Student: The target is an SGNH/GDSL hydrolase family protein from Leuconostoc. The site includes its N-terminal helix and nearby strand and loop residues.

Target sequence: MLGRLKYWLHQIMSQFKARHLSQRLLDSDSVSLAILRHSALKNVSRIGIIGDSVAFGLKAEFNFGQYIQKATGAMIENLAVSGAHLSDNGFTSIYQQAHRLQPADLFILQGTDDDWLANIPLGDGNASRQTYIGAFYQTIAYLQRLNPKAMILVVTPTYQTAMRGTRVRRTERTLNTLGLDLHVYVRAQLKACQALGVPVVNLMQTRLFDPSKPQFRAQFMRDGLHPNGTGHRRIAKLIANTYNKTVNLNKKVQVD

Starting minibinder: MSEEIEELELTFEEIEEYINAFIELKDHGQNLLIPDEVYEEAKRLRGKGDPKLVSVFARIVEGKVSGEFEMTAEYDEKTGILRIRVVRR

Computed backbone of the complex, before any changes:
Amino acid sequence: MLGRLKYWLHQIMSQFKARHLSQRLLDSDSVSLAILRHSALKNVSRIGIIGDSVAFGLKAEFNFGQYIQKATGAMIENLAVSGAHLSDNGFTSIYQQAHRLQPADLFILQGTDDDWLANIPLGDGNASRQTYIGAFYQTIAYLQRLNPKAMILVVTPTYQTAMRGTRVRRTERTLNTLGLDLHVYVRAQLKACQALGVPVVNLMQTRLFDPSKPQFRAQFMRDGLHPNGTGHRRIAKLIANTYNKTVNLNKKVQVD
Amino acid sequence: MSEEIEELELTFEEIEEYINAFIELKDHGQNLLIPDEVYEEAKRLRGKGDPKLVSVFARIVEGKVSGEFEMTAEYDEKTGILRIRVVRR
């Protein structure tokens, strides 16, 4: 298959070819943009985004970063790369993406299911950056040092239905060679977020985001893995809601 | 010694296409690890056929390479082919 740098360049060209459609669709979405424009995100000047194909917006008309930028005017630095692991396996990893971010007021870490697919050990908060949770802790720690006043917000992986024609080849319940499914990785990430006090958008919840359902996929997904523009808009709204809730919670603590 | 992990070959025409894509995507909110000075230079050189654009492209791609890796870039003006290699330090 293509090398990681070649794959990145291919993705850049694909997004470039779709750019005019992306702009037209964003310009036409006035009601939903107004809702975000009046959220607490209006007060954020710079957002740094790291992640995988979802944050990149692979196969989408626009990604959730573009939607937030259109709504609020925030400057977006989106370093996401399709296929990126969280664990430090090279220059495209989410761990390494974090080390290239400029300081920001909000950091969004999205993902990832790619470590599960690559049989990367789960690890814990004391494990090396070659494990999923070890890399997660070290990435969060780095972002905290990059700007101690910034909010860090996590967006988890979600349900997936990998198809070949009409046949399902893989779901979030598929076991990797370590005998683990994607739920195990997401639960560990959620526990880490709780331990670190990091707000999280949990996309592994059927009430909020359920790509396991055909009707949801028809409306919000490009395929069984990647959200379309409408799906990215929903993710942006969920980010805004979590941001608002976290800001309100922090305000109450400061007053008290 | 260093371990090679990836090699690319690009024509000048392909480099021009990527440069235009980087500029347009950055203008639409995608930050592709393009320092402002490199971005401004890319805009000045876009569409002029200037081989200096090759070094601008190499700097943009180098920004995607982490500190654990080293990138080398060699441009042969006779063939118009840029060769990029990425190795572990």

How do they meet?

Tutor: All structures and outcomes here are predictions, with no measured affinities behind them. Binder E6 hydrogen-bonds to the backbone of target R4, L5 and K6. Binder L8, Y18, F22, L25 and F57 line that helix, while S66 and F69 meet target F91.

Student: What does F22R+E68D do?

Tutor: The modelled interaction gets weaker, and no reliable pose emerges. F22, in the binder's first helix, covers target W8 and I12, a greasy patch that probably suits arginine poorly. Loop residue E68 has no steady contact, but its mutation isn't tested alone.

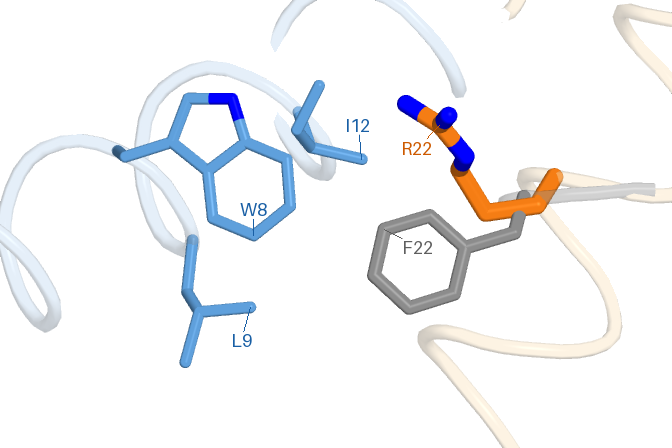
F22R overlaid on the earlier pose, with the old side chain gray, the new one orange and target W8, L9 and I12 blue. Each close-up shows one of several predicted models, with close polar atoms joined by dashes; a bond that most other predictions lack is treated as absent in the text.

Student: And E6M+E7L+Y18D?

Tutor: A predicted loss, with the placement uncertain. Methionine cannot reproduce E6's side-chain hydrogen bonds, and aspartate lacks the ring that Y18 lays against target L9 and M13. Either could matter, while E7 has no consistent partner.

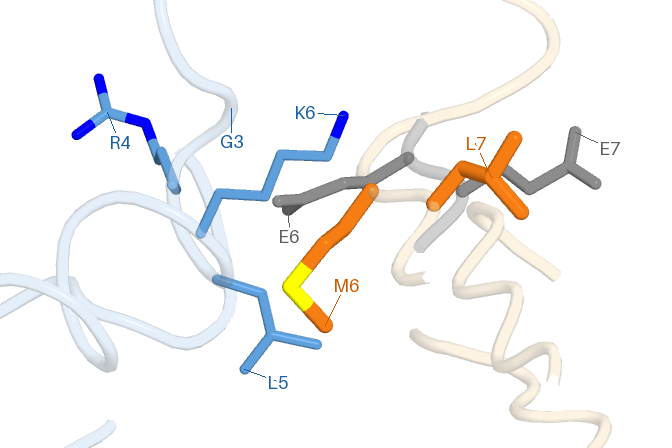
E6M+E7L overlaid on the earlier pose near target G3, R4, L5 and K6.

Student: How about L8Y+E17D+F57H?

Tutor: It underperforms in silico and has no dependable pose. In the starting binder, L8 touches target L5 and K6, F57 touches L9, and E17 grazes M13. A bulkier tyrosine or more polar histidine may spoil that hydrophobic fit.

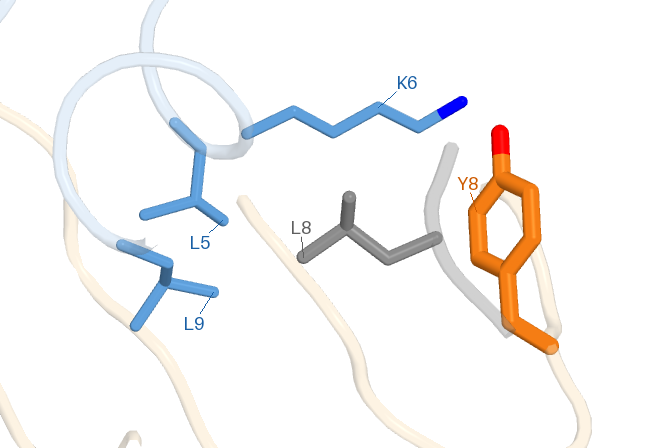
L8Y overlaid on the earlier pose beside target L5, K6 and L9.

Student: What about S66G alone?

Tutor: A predicted gain, making this the current lead. This loop position leaves target F91 and only brushes Q96 and R100. Binder V65 takes up F91, L33 reaches target E77, and Q30 hydrogen-bonds to target Q66. Glycine's flexibility may let the binder resettle.

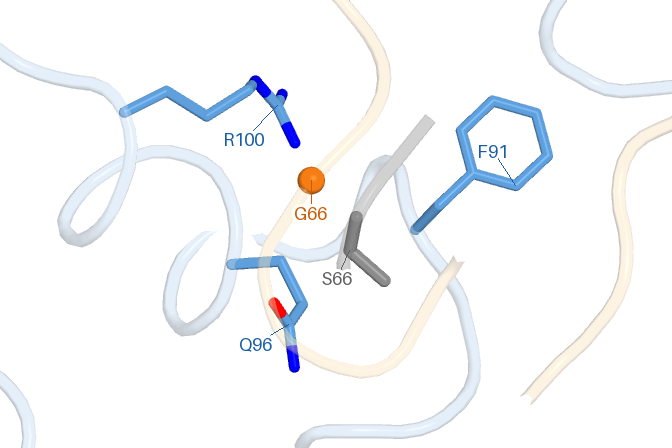
S66G with target F91, Q96 and R100.

Student: And E6L+Y18H+Q30V?

Tutor: That is predicted to be deleterious, and the pose becomes unclear. Leucine cannot accept E6's hydrogen bonds, valine cannot make Q30's to target Q15 and Q66, and histidine offers target L9 and M13 less hydrophobic surface. Their contributions can't be separated.

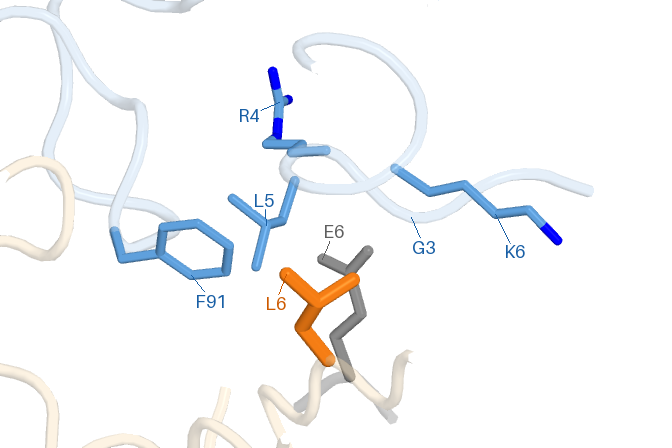
E6L overlaid on the earlier pose near target R4, L5 and K6.

Student: How does F22Y+F69M fare?

Tutor: A large predicted loss, without a trustworthy pose. Tyrosine adds a hydroxyl near target W8 and I12, while methionine removes the second strand's ring from target G90, F91 and Q96. One or both sites may prefer phenylalanine.

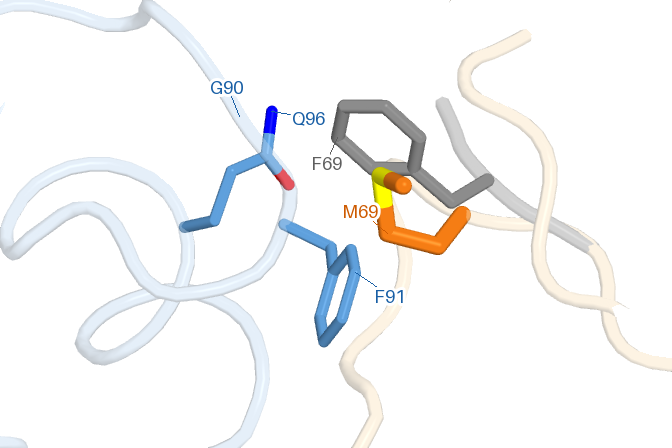
F69M overlaid on the earlier pose beside target G90, F91 and Q96.

Student: And E24G+L25M+V65A?

Tutor: The modelled interaction gets much weaker, with no settled placement. In the current lead, E24 and L25 lean on target F16, and V65 on F91. Glycine may destabilize the first helix, methionine is floppier than leucine, and alanine offers less surface than valine.

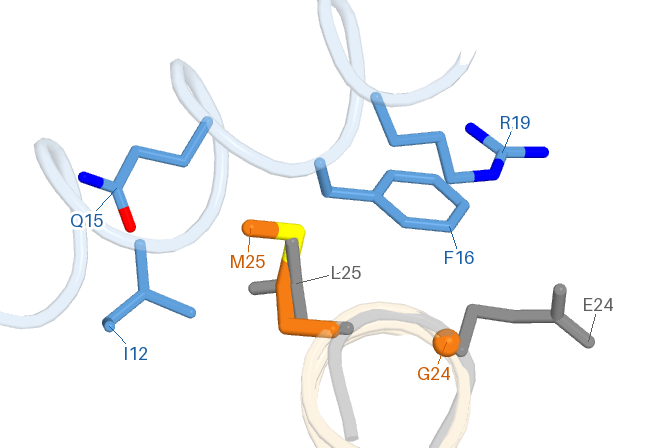
L25M+E24G overlaid on the earlier pose near target I12, Q15, F16 and R19.

Student: What comes of L33F+K64M+G66S?

Tutor: It outperforms in silico and becomes the current lead. Loop position 33 trades target M75 and E77 for R100. M64, in the third helix, keeps target W8, adds V81 and bonds through its backbone to T92. The restored S66 hydrogen-bonds to target Q96 and the F91 backbone, so glycine isn't essential there, though no single mutation can take the credit.

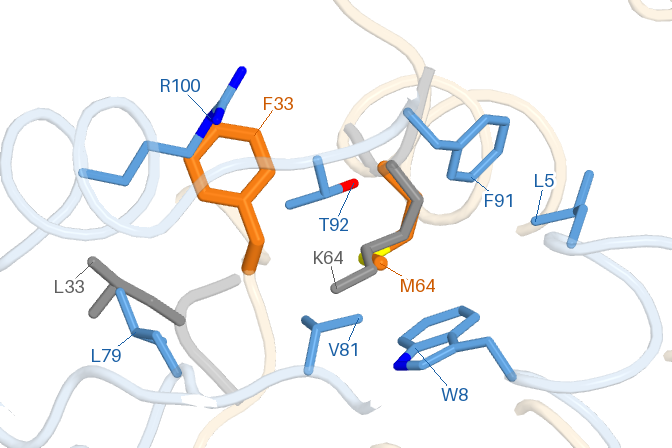
K64M+L33F near target W8, V81, T92 and R100, with the old binder overlaid on the new pose.

Student: And L32V?

Tutor: It is predicted to be neutral and isn't kept. The shorter loop side chain loses target W8 and only skims I12, while binder M64 gains target F91, perhaps compensating.

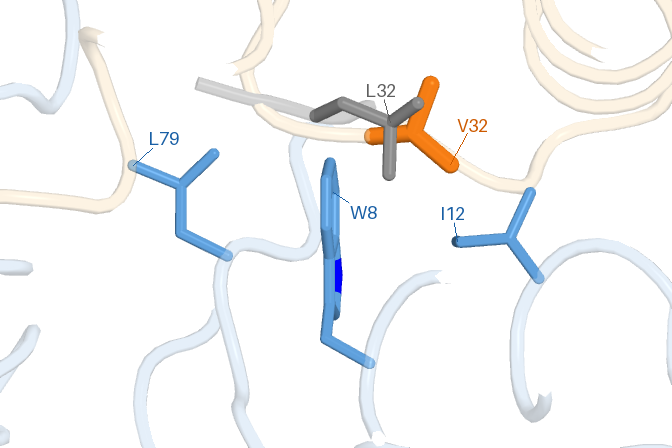
L32V with target W8, I12 and L79.

Student: What about E6Q+N20F+A21L?

Tutor: It underperforms badly in silico, leaving the pose unresolved. Glutamine removes a negative charge that should suit the exposed backbone NH groups starting the target helix. Binder A21 contacts target F16 and N20 grazes it, so larger replacements may crowd that ring.

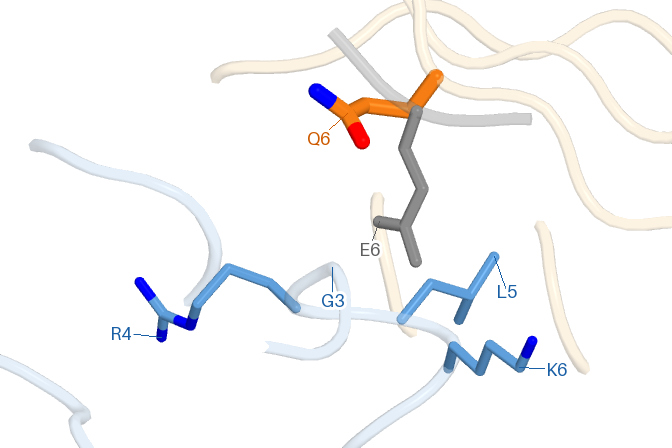
E6Q overlaid on the earlier pose near target G3, R4, L5 and K6.

Student: And E7D+G63R?

Tutor: The modelled interaction gets stronger, and both mutations carry forward. R63 lies against target R100 and bonds to it through the binder backbone, apparently outweighing their like charges. D7 finds no steady partner. Binder F33, M64 and S66 gain target W8, F91 and G90 respectively, although Q30 loses its bond to target N63.

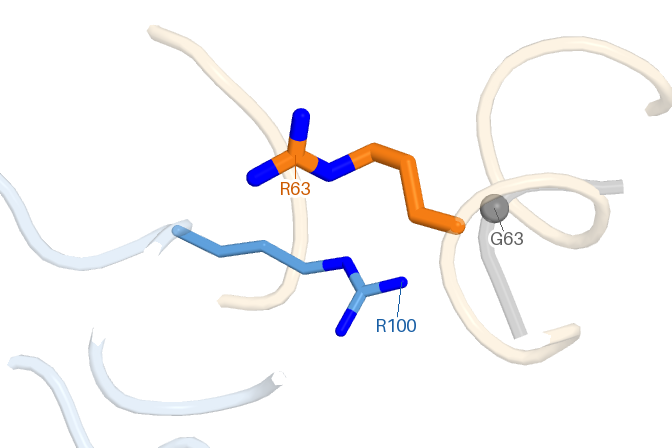
G63R with target R100.

Student: How does E6L+F57V+I84V do?

Tutor: It is predicted to be strongly deleterious, with no convincing pose. E6's carboxylate goes again, and valines shrink both F57, against target L9, and I84, at the edge of target L5. Together they probably loosen the hold on the helix.

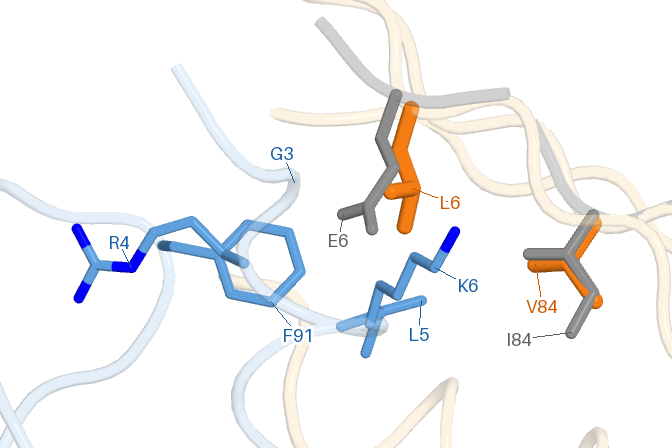
E6L+I84V overlaid on the earlier pose near target R4, L5 and K6.

Student: And R63E+M64I?

Tutor: A large predicted loss. E63 keeps the backbone bond to target R100 but no longer rests against it, despite their opposite charges. Branched I64 holds target W8 and F91 but loses L5 and V81, and binder S66 loses its bonds to target G90 and F91. Reach may matter at both mutated positions.

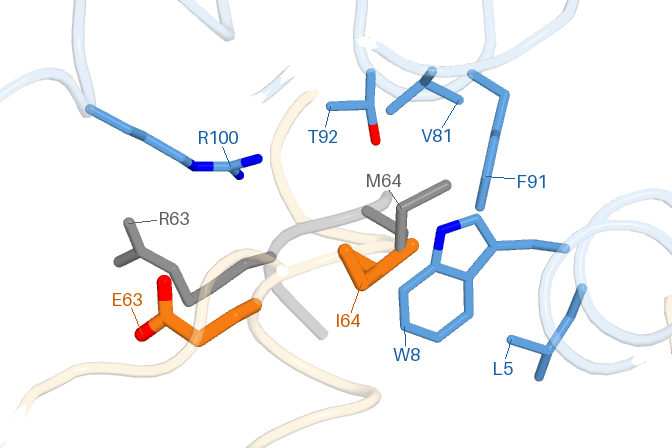
M64I+R63E with target L5, W8, V81, F91 and R100.

Student: What does E24Y+P35S+M64R give?

Tutor: It is predicted to be beneficial and becomes the current lead. Y24 keeps target F16, adds R19 and hydrogen-bonds to Q23. R64 gives up target L5 but retains W8, V81 and F91, adding a side-chain bond to T92. Both combine nonpolar surface with a polar tip, which plausibly helps. S35 makes no steady contact.

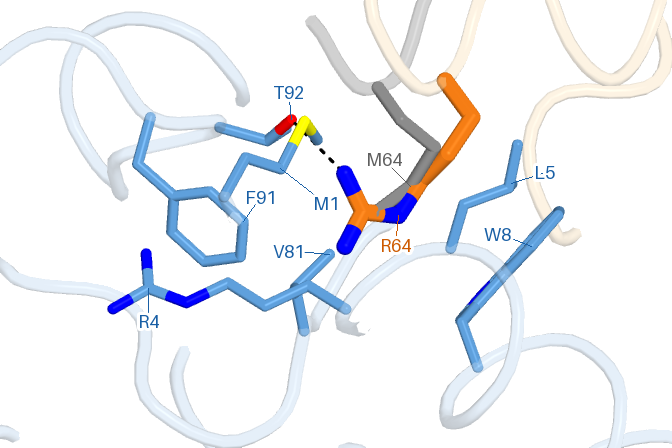
M64R with target W8, V81, F91 and T92.

Student: And I5F+L32Y+R64K?

Tutor: The modelled interaction gets weaker. Y32 adds hydrogen bonds to target Q15 and the F56 backbone, but binder Q30 loses those to target N63 and N78. K64 loses target V81 and its backbone bond to T92, while F5 stays unengaged. The new bonds may not repay those lost.

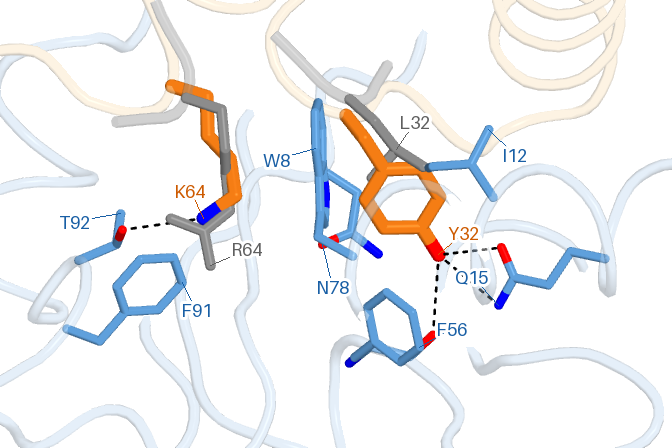
L32Y+R64K with target W8, Q15, F56, F91 and T92.

Student: How about F57W+I60F+E68D?

Tutor: It underperforms by a wide margin in silico. W57 still meets target L9, but F60 loses a faint contact with W8, and D68 no longer brushes the target loop around N89. Binder E6 also loses its bonds to target R4 and L5, suggesting that the larger rings displace the helix.

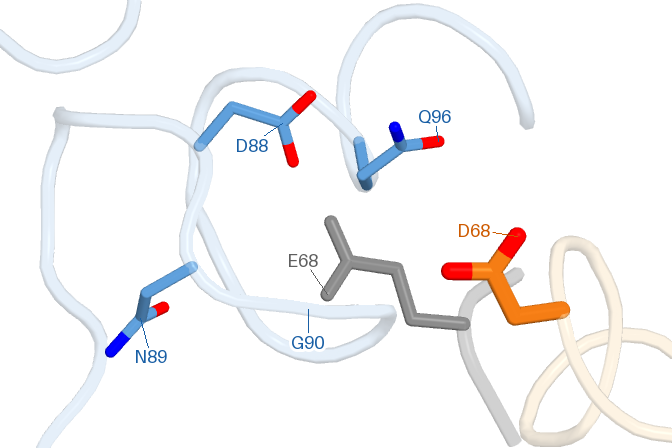
E68D with target D88, N89, G90 and Q96.

Student: And I5R+R64E?

Tutor: The predicted loss is large. Binder position 5 has no steady contact before or after. E64 retains only target W8, losing V81, F91 and T92, so the shorter, acidic side chain is the likelier cause, though it isn't isolated.

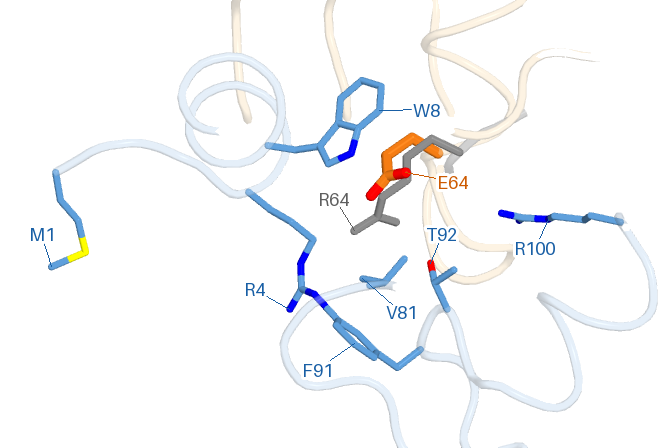
R64E with target W8, V81, F91 and T92.

Student: Which design comes out best overall?

Tutor: The one carrying E7D+E24Y+L33F+P35S+G63R+K64R, a large predicted gain over the start.

Its sequence: MSEEIEDLELTFEEIEEYINAFIYLKDHGQNLFISDEVYEEAKRLRGKGDPKLVSVFARIVERRVSGEFEMTAEYDEKTGILRIRVVRR

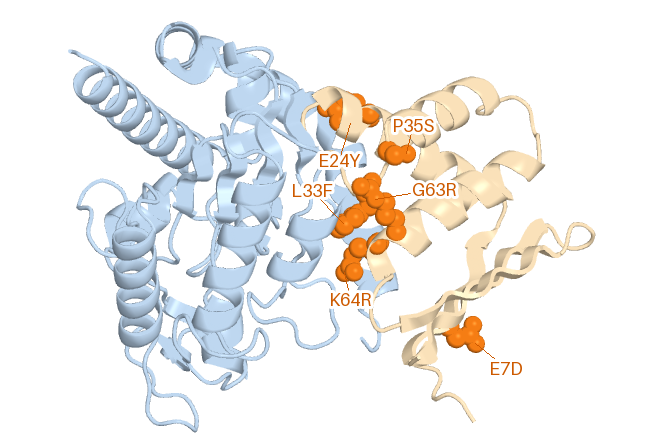
The final complex, with the target pale blue, the binder pale orange and side chains that differ from the start as orange spheres.

Student: So what does this target want from a binder?

Tutor: The predictions favor glutamate at binder position 6, facing the backbone of target R4 to K6. They favor hydrophobic L8, Y18, F22 and F57 along that helix, with small A21 and aromatic Y24 at target F16.

Elsewhere, they favor binder Q30 for hydrogen bonds, F33 against target W8, L79 and V81, and F69 against F91. Long side chains suit positions 63 and 64: R63 bonds to target R100 and forms a salt bridge with E77, while R64 spans target W8, V81, F91 and T92.

They argue against charges at binder positions 18 and 22, glutamate at 63 or 64, and extra bulk around 21, 57 and 60. Most of these preferences are inferred from combined mutations, so each is tentative.